The target was a zinc ribbon domain-containing protein from Allochromatium.

Target sequence: MERCPNCRARLGEEANCRRCGLDLSRLIETEQAAERLLIAGVGHLLADEREAARQSLLRSRALHDTDLVGSLLDFLKYSEKHFNHG

Starting binder sequence: QNIKKVFKKIAKAIMKFLKKNAKSKKSKKIFQKKFKPKYKELKKRAEKAPNDPKEEKELLKDFKEFLKIFLKILKN

Predicted starting complex, target first:
Amino acid sequence: MERCPNCRARLGEEANCRRCGLDLSRLIETEQAAERLLIAGVGHLLADEREAARQSLLRSRALHDTDLVGSLLDFLKYSEKHFNHG
Amino acid sequence: QNIKKVFKKIAKAIMKFLKKNAKSKKSKKIFQKKFKPKYKELKKRAEKAPNDPKEEKELLKDFKEFLKIFLKILKN
């Protein structure tokens, strides 16, 4: 999150927007939770735990939909079609 | 869909993510010394592997090493 959703002011690292005072702590916590789920999902992929990886990545995307989480889900789908049958 | 498209999409997204999140001196060093050379190697192999199932399997296998480097950067 780079800009305040209320006033569009540029955000720093703080929990409140300096311009309008909006409390951003719940949004910041949600983005951090999504990041933890994404990292866990990659860990599951490396351990060949495909279903756990998919669930972690889906939950991550539900909290914060990013190009990265979407591409990891696409990779998982591709590897299922081409990797498990050989 | 082919391995080149899959690799390009995920590698671009990881590169963008790491530019934002790899802030430490150690993370930047791993990015330059391990991540970028592996990205370059896999990109070149993906361009040379036109629908060869055996080479696609090897690339997907090595893609796990690419993801290991990604996690190592985030750890530091």
């Amino acid at each position: 999150m780079e800009r305040c959703p209320n006033c569009r002011a540029r955000l720093g690292e703080e929990a409140n927007c300096r311009r309008c005072g909006l409390d951003l702590s719940r949004l910041i916590e949600t983005e951090q939770a999504a990041e933890r789920l994404l990292i866990a999902g990659v860990g599951h992929l490396l351990a060949d735990e495909r279903e756990a990886a998919r669930q972690s990545l889906l939950r991550s995307r539900a909290l914060h939909d990013t190009d990265l989480v979407g591409s990891l889900l696409d990779f998982l789908k591709y590897s299922e079609k081409h990797f498990n049958h050989g | 869909q082919n391995i080149k498209k899959v690799f390009k999409k995920i590698a671009k997204a990881i590169m963008k993510f790491l530019k934002k999140n790899a802030k430490s001196k150690k993370s930047k060093k791993i990015f330059q010394k391990k991540f970028k050379p592996k990205y370059k190697e896999l990109k070149k192999r993906a361009e040379k592997a036109p629908n060869d199932p055996k080479e696609e399997k090897e690339l997907l296998k090595d893609f796990k090493e690419f993801l290991k480097i990604f996690l190592k950067i985030l750890k530091n």

No binder described here was made or assayed; all structures and binding effects are predictions.

## Design 1

Q1N+N2E altered the binder's first two residues, both of which grazed target Y78, with Q1 also brushing K81. Per the model, the pair probably left recognition intact, and the starting binder remained the parent sequence. Binder E2 rested against Y78, but N1 made no stable contact and I3 lost its backbone hydrogen bond to Y78, perhaps offsetting any gain.

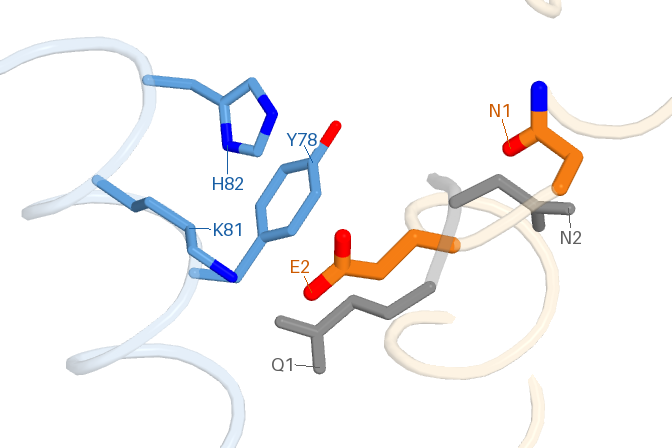
Q1N and N2E (old side chains gray, new ones orange) beside target Y78, K81 and H82 (blue). Throughout, dashed lines are the polar contacts of just the one model drawn; some don't hold up in repeat predictions, and the text doesn't count them.

## Design 2

N2G+I14Y replaced N2, which skimmed target Y78, and I14, which lay against target L68 from helix 1. With these substitutions, the binder's predicted grip was far worse, and neither was kept. No reliable pose emerged, so crowding by the larger tyrosine is only a conjecture.

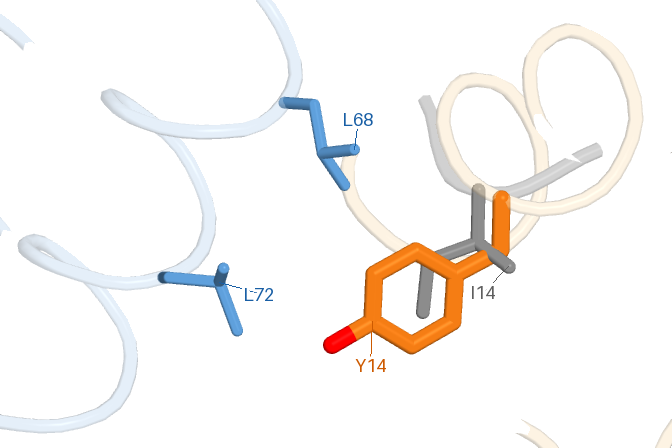
I14Y beside target L68 and L72.

## Design 3

A13Y+E56V changed a helix 1 alanine touching target D67 and L68, and a helix 3 glutamate hydrogen-bonded to target Y78. The variant was predicted to bind far less tightly than the parent sequence. Binder Y13 additionally reached target S71, which binder K9 relinquished, while V56 had no lasting partner. The bulky ring may have displaced its neighbor, although its effect was not isolated.

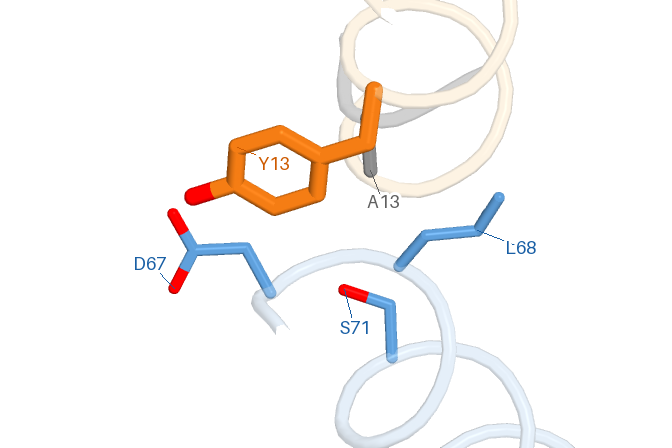
A13Y with target D67, L68 and S71.

## Design 4

E56M+K61R replaced the same glutamate and a helix 3 lysine with no persistent target contact. In the model, recognition was probably unaffected, and the parent sequence stood. Binder M56 met target F83 and R61 stayed uninvolved, while both hydrogen bonds to target Y78 and the salt bridge from binder K20 to target E2 disappeared. These polar links therefore seemed dispensable.

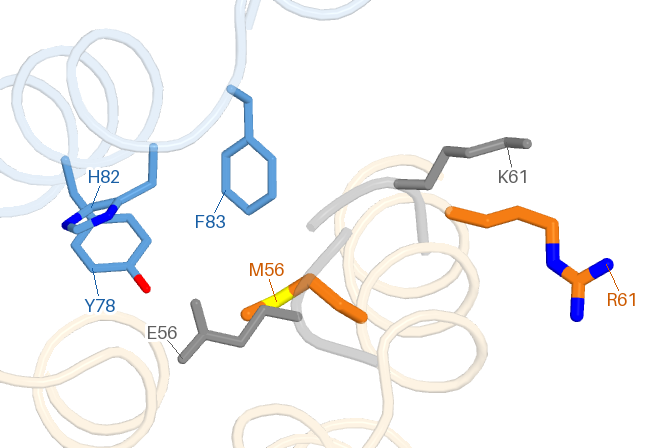
E56M and K61R with target Y78, H82 and F83.

## Design 5

K64R+L71H altered helix 3, where K64 touched target L46 and formed a salt bridge with D48, and L71 covered target V42 and L46. The modelled grip weakened, and the pair was dropped. Binder R64 kept the bridge and hydrogen-bonded to the L46 backbone, while H71 met V42, G43 and L46. A polar imidazole probably suited this nonpolar patch less well than leucine.

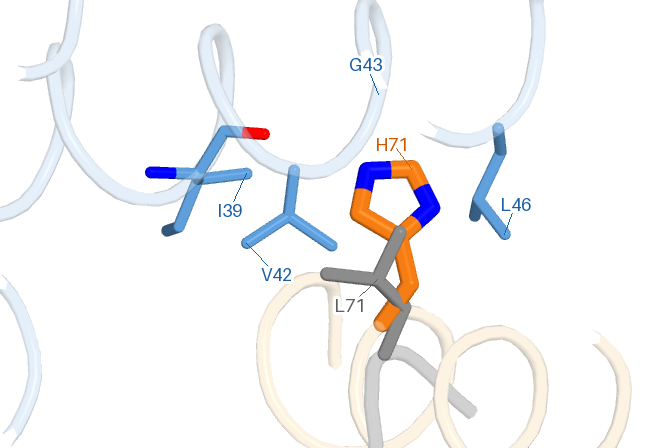
L71H among target I39, V42, G43 and L46.

## Design 6

Q1N+F70V changed the loosely engaged first residue and F70, which leaned on target L38 and V42 from helix 3. Predicted binding fell far below that of the parent sequence, and the binder could not be placed with confidence. Because Q1N had been tolerated in design 1, loss of the large aromatic side chain was the likelier cause.

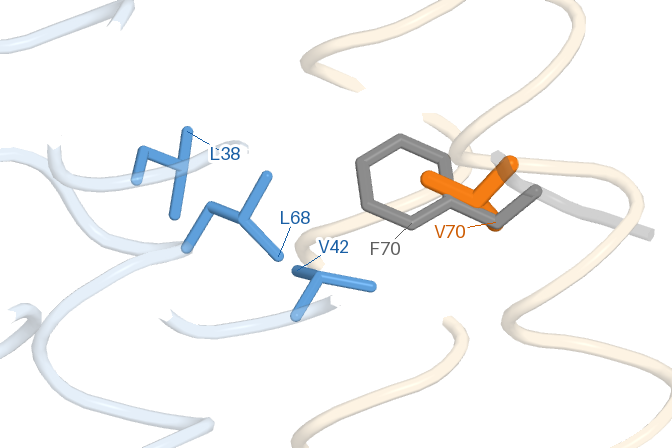
F70V with target L38, V42 and L68.

## Design 7

N2F+E56L put hydrophobic side chains in place of two that had, respectively, brushed and hydrogen-bonded to target Y78. Per the model, this probably impaired recognition severely, and it was not retained. No dependable pose was available to explain the result; the missing glutamate alone seemed insufficient, since methionine had been tolerated there.

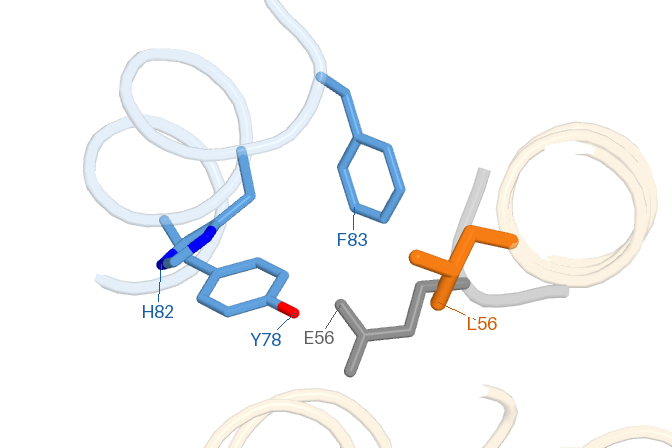
E56L near target Y78, H82 and F83.

## Design 8

Q1I+K9H replaced the peripheral Q1 and helix 1 residue K9, which touched target S71 and formed a salt bridge with D74. The binder was expected to grip far worse and was set aside. Binder I1 gained contact with target Y78 as V6 lost it, and H9 only grazed S71. Histidine, shorter and mostly uncharged, presumably could not sustain the bridge.

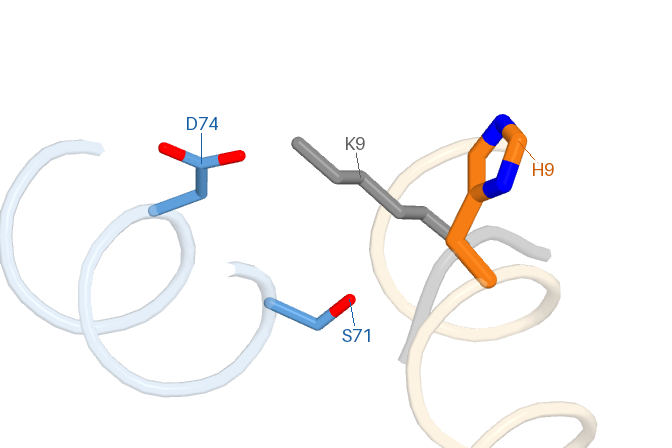
K9H beside target S71 and D74.

## Design 9

I3V+L71F shortened I3, which lay against target Y78 and hydrogen-bonded to it through the backbone, and enlarged L71, over target V42 and L46. Computed binding was far weaker than for the parent sequence. No trustworthy complex resulted; phenylalanine may have been too bulky for the leucine site, but I3V could also have contributed.

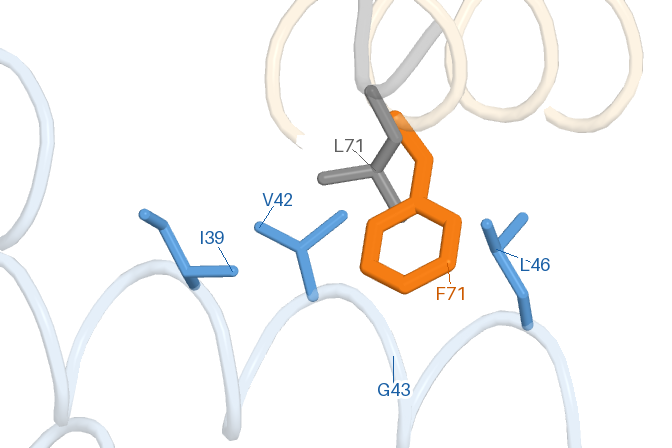
L71F among target I39, V42, G43 and L46.

## Design 10

K64E+L71Q replaced the lysine paired with target D48 and the leucine on target V42 and L46. The model indicated a large loss of recognition, and both substitutions were discarded. The pose was uncertain, but repulsion between binder E64 and D48, and a polar amide on a hydrophobic surface, were plausible causes.

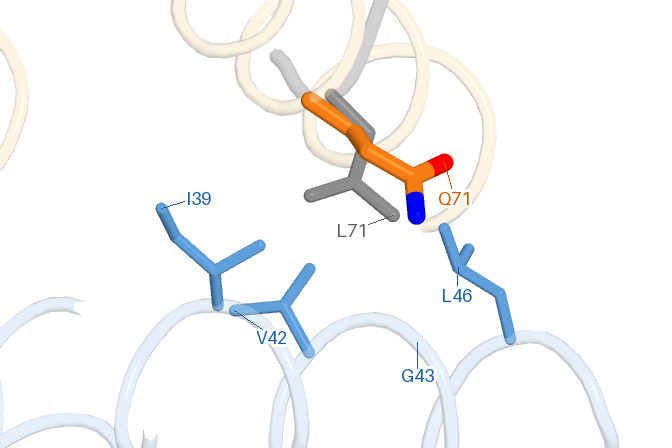
L71Q with target I39, V42, G43 and L46.

## Design 11

N2E+A13K changed N2, at the edge of target Y78, and A13, against target D67 and L68. With this pair, the predicted grip was worse than that of the parent sequence. Binder K13 touched D67 and S71, while K9 lost both S71 and its salt bridge to target D74. As in design 3, a larger residue at position 13 appeared to interfere with K9.

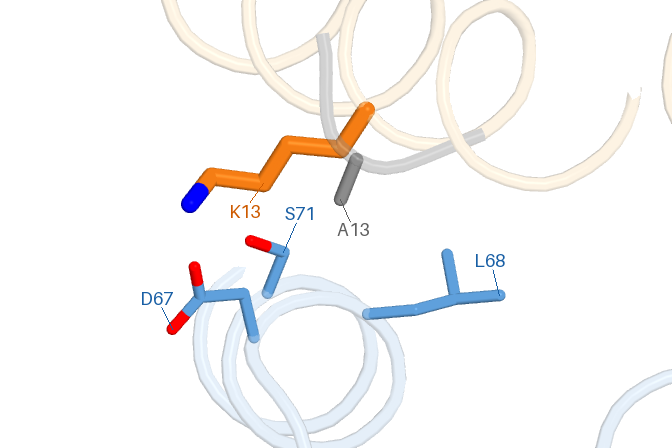
A13K with target D67, L68 and S71.

## Design 12

F7Y+E56K altered F7, which had no stable target contact from helix 1, and E56, the hydrogen-bond partner of target Y78. The variant was predicted to bind more tightly and became the parent sequence. Binder Y7 settled against target F75 and K56 against F83, although I3 lost its backbone hydrogen bond. Added packing on these aromatic residues may explain the gain, but neither substitution was assessed alone.

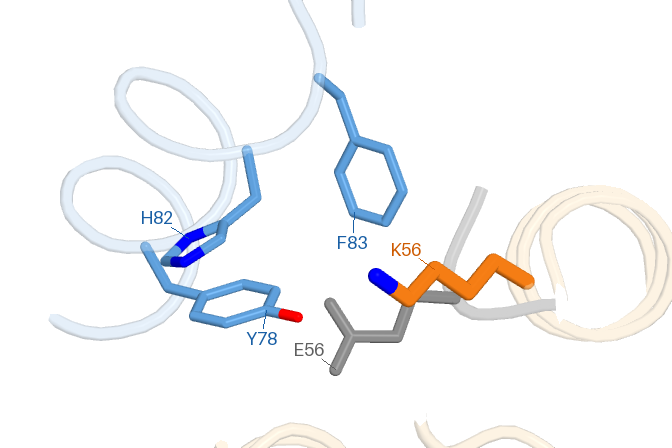
E56K near target Y78, H82 and F83.

## Design 13

F17V+K64F replaced F17, touching target E35 and L68 from helix 1, and K64, touching target L46 and D48. Per the model, recognition was probably impaired, and the parent sequence was kept. Binder V17 scarcely reached L68, and F64 held L46 without the salt bridge. Either loss could have outweighed the packing gained elsewhere.

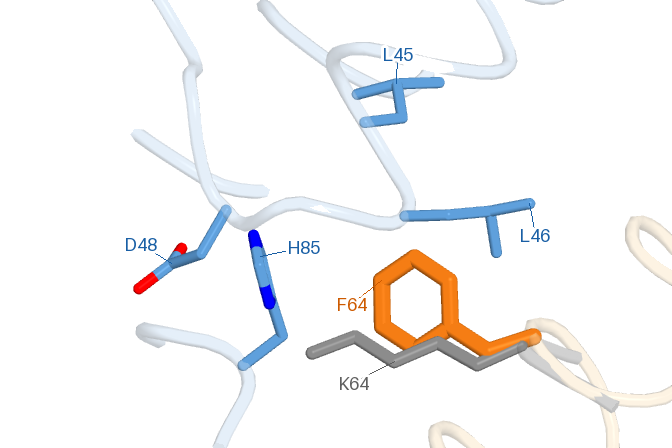
K64F with target L45, L46, D48 and H85.

## Design 14

L67H+F70L changed two helix 3 residues: L67, on target V42 and L46, and F70, on target L38 and V42. The computed grip was far worse, and neither was carried forward. The model found no convincing arrangement, possibly because added polarity and reduced bulk eroded the helix's hydrophobic face.

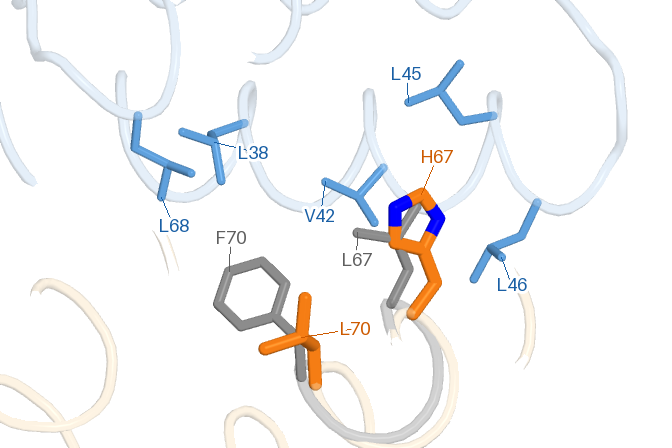
L67H and F70L laid onto the earlier design's pose, with target L38, V42, L45, L46 and L68.

## Design 15

I14R+K68P replaced binder I14, against target L68, and binder K68, against target L46. The variant was expected to bind far less tightly than the parent sequence, and its placement was unresolved. Arginine may have buried a charge, and proline may have distorted helix 3.

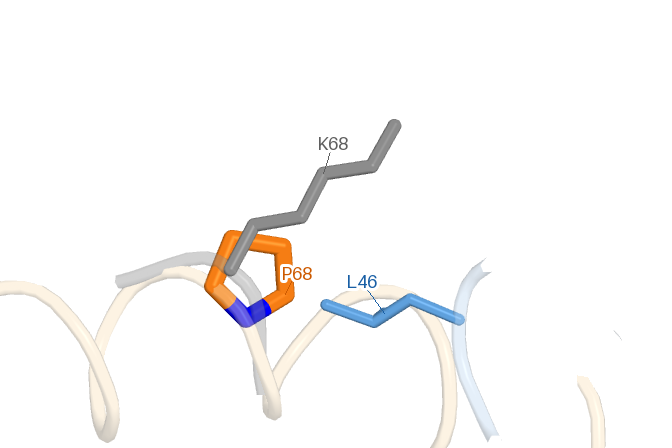
K68P beside target L46.

## Design 16

I10V+F17Y altered helix 1, where I10 contacted target S71 and F75, and F17 contacted target E35 and L68. According to the model, recognition was probably enhanced, and both substitutions entered the parent sequence. Binder V10 retained only S71, whereas Y17 hydrogen-bonded to E35 and packed against target L38 and L68. A hydroxyl added to a preserved ring offered a plausible explanation, although the two effects were not separated.

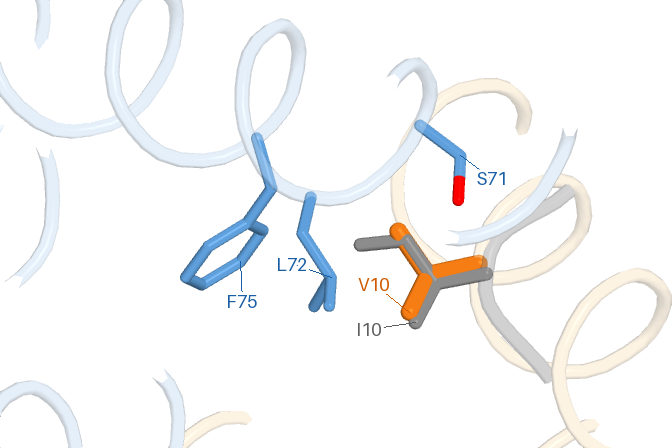
I10V with target S71, L72 and F75.

## Design 17

N2K+K57L changed N2, lightly touching target Y78, and helix 3 residue K57, which lacked a regular partner. The predicted grip was about the same, and the parent sequence stood. Binder K2 still only skimmed Y78 and L57 stayed unengaged, suggesting that both positions were peripheral.

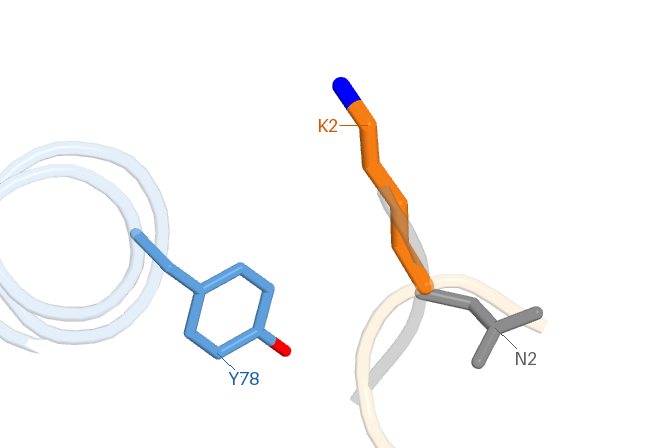
N2K beside target Y78.

## Design 18

N2K+R45K combined the same substitution near target Y78 with one in helix 2, where R45 made no sustained contact. Modelled binding roughly matched that of the parent sequence, which was retained. Binder K2 now lay against Y78 and K45 remained uninvolved, so this terminal contact apparently added little.

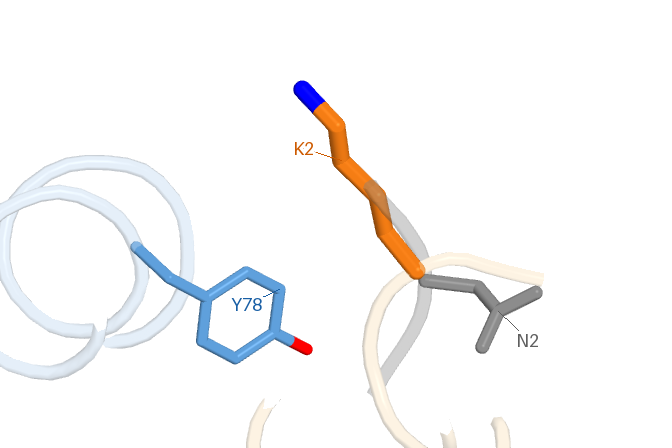
N2K with target Y78.

## Design 19

I3L+L60G replaced I3, resting on target Y78, and helix 3 residue L60, by now only grazing target F75. Per the model, recognition probably remained intact, and the pair was not adopted. Binder L3 shifted to target F83 and G60 made no stable contact. Renewed packing of binder V10 on F75 and F70 on target V42 may have compensated.

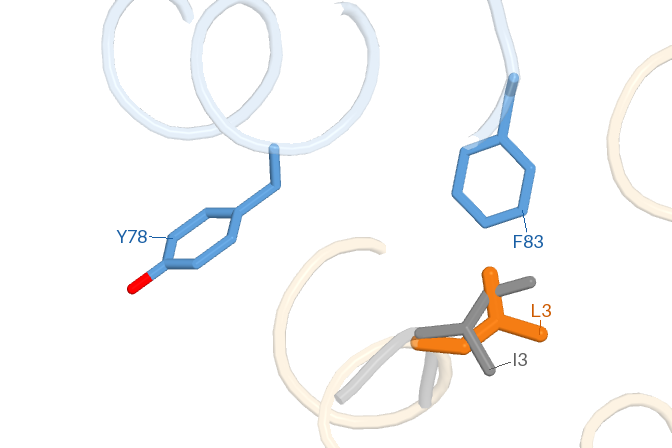
I3L near target Y78 and F83.

## The resulting binder

The best overall was design 16, carrying F7Y+I10V+F17Y+E56K. It had a confidently modelled interface and was predicted to bind far better than the starting binder.

Final sequence: QNIKKVYKKVAKAIMKYLKKNAKSKKSKKIFQKKFKPKYKELKKRAEKAPNDPKEKKELLKDFKEFLKIFLKILKN

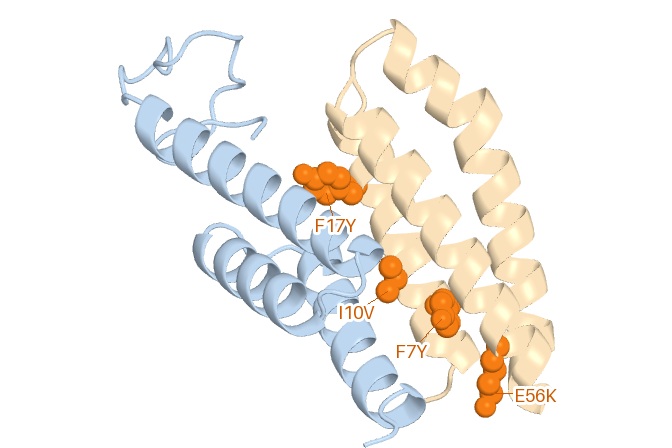
The final complex, with the target pale blue, the binder pale orange and the substituted side chains as orange spheres.

The predictions favored two binder helices presenting a hydrophobic face bordered by polar partners. On helix 3, this meant leucines at 67, 71 and 74 over target I39, V42, L45 and L46, a large aromatic residue at 70, and a positive charge at 64 for target D48. On helix 1, it meant I3, V6 and Y7 around target F75 and Y78, supported by F63 from helix 3; compact V10 on target S71; and a small A13 and aliphatic I14 on target L68. Binder K9 and K16 paired with target D74 and D67, and Y17 supplied both packing and a hydrogen bond to target E35.

Because substitutions came in pairs, the features to avoid remain inferences. The predictions disfavored designs that enlarged binder positions 13 or 14, shrank 17 or 70, removed the positive charge at 9 or 64, made 67 or 71 polar, put an aromatic ring at 71, or introduced proline into helix 3. Changes at binder positions 1 to 3 were sometimes tolerated but never accompanied a predicted gain.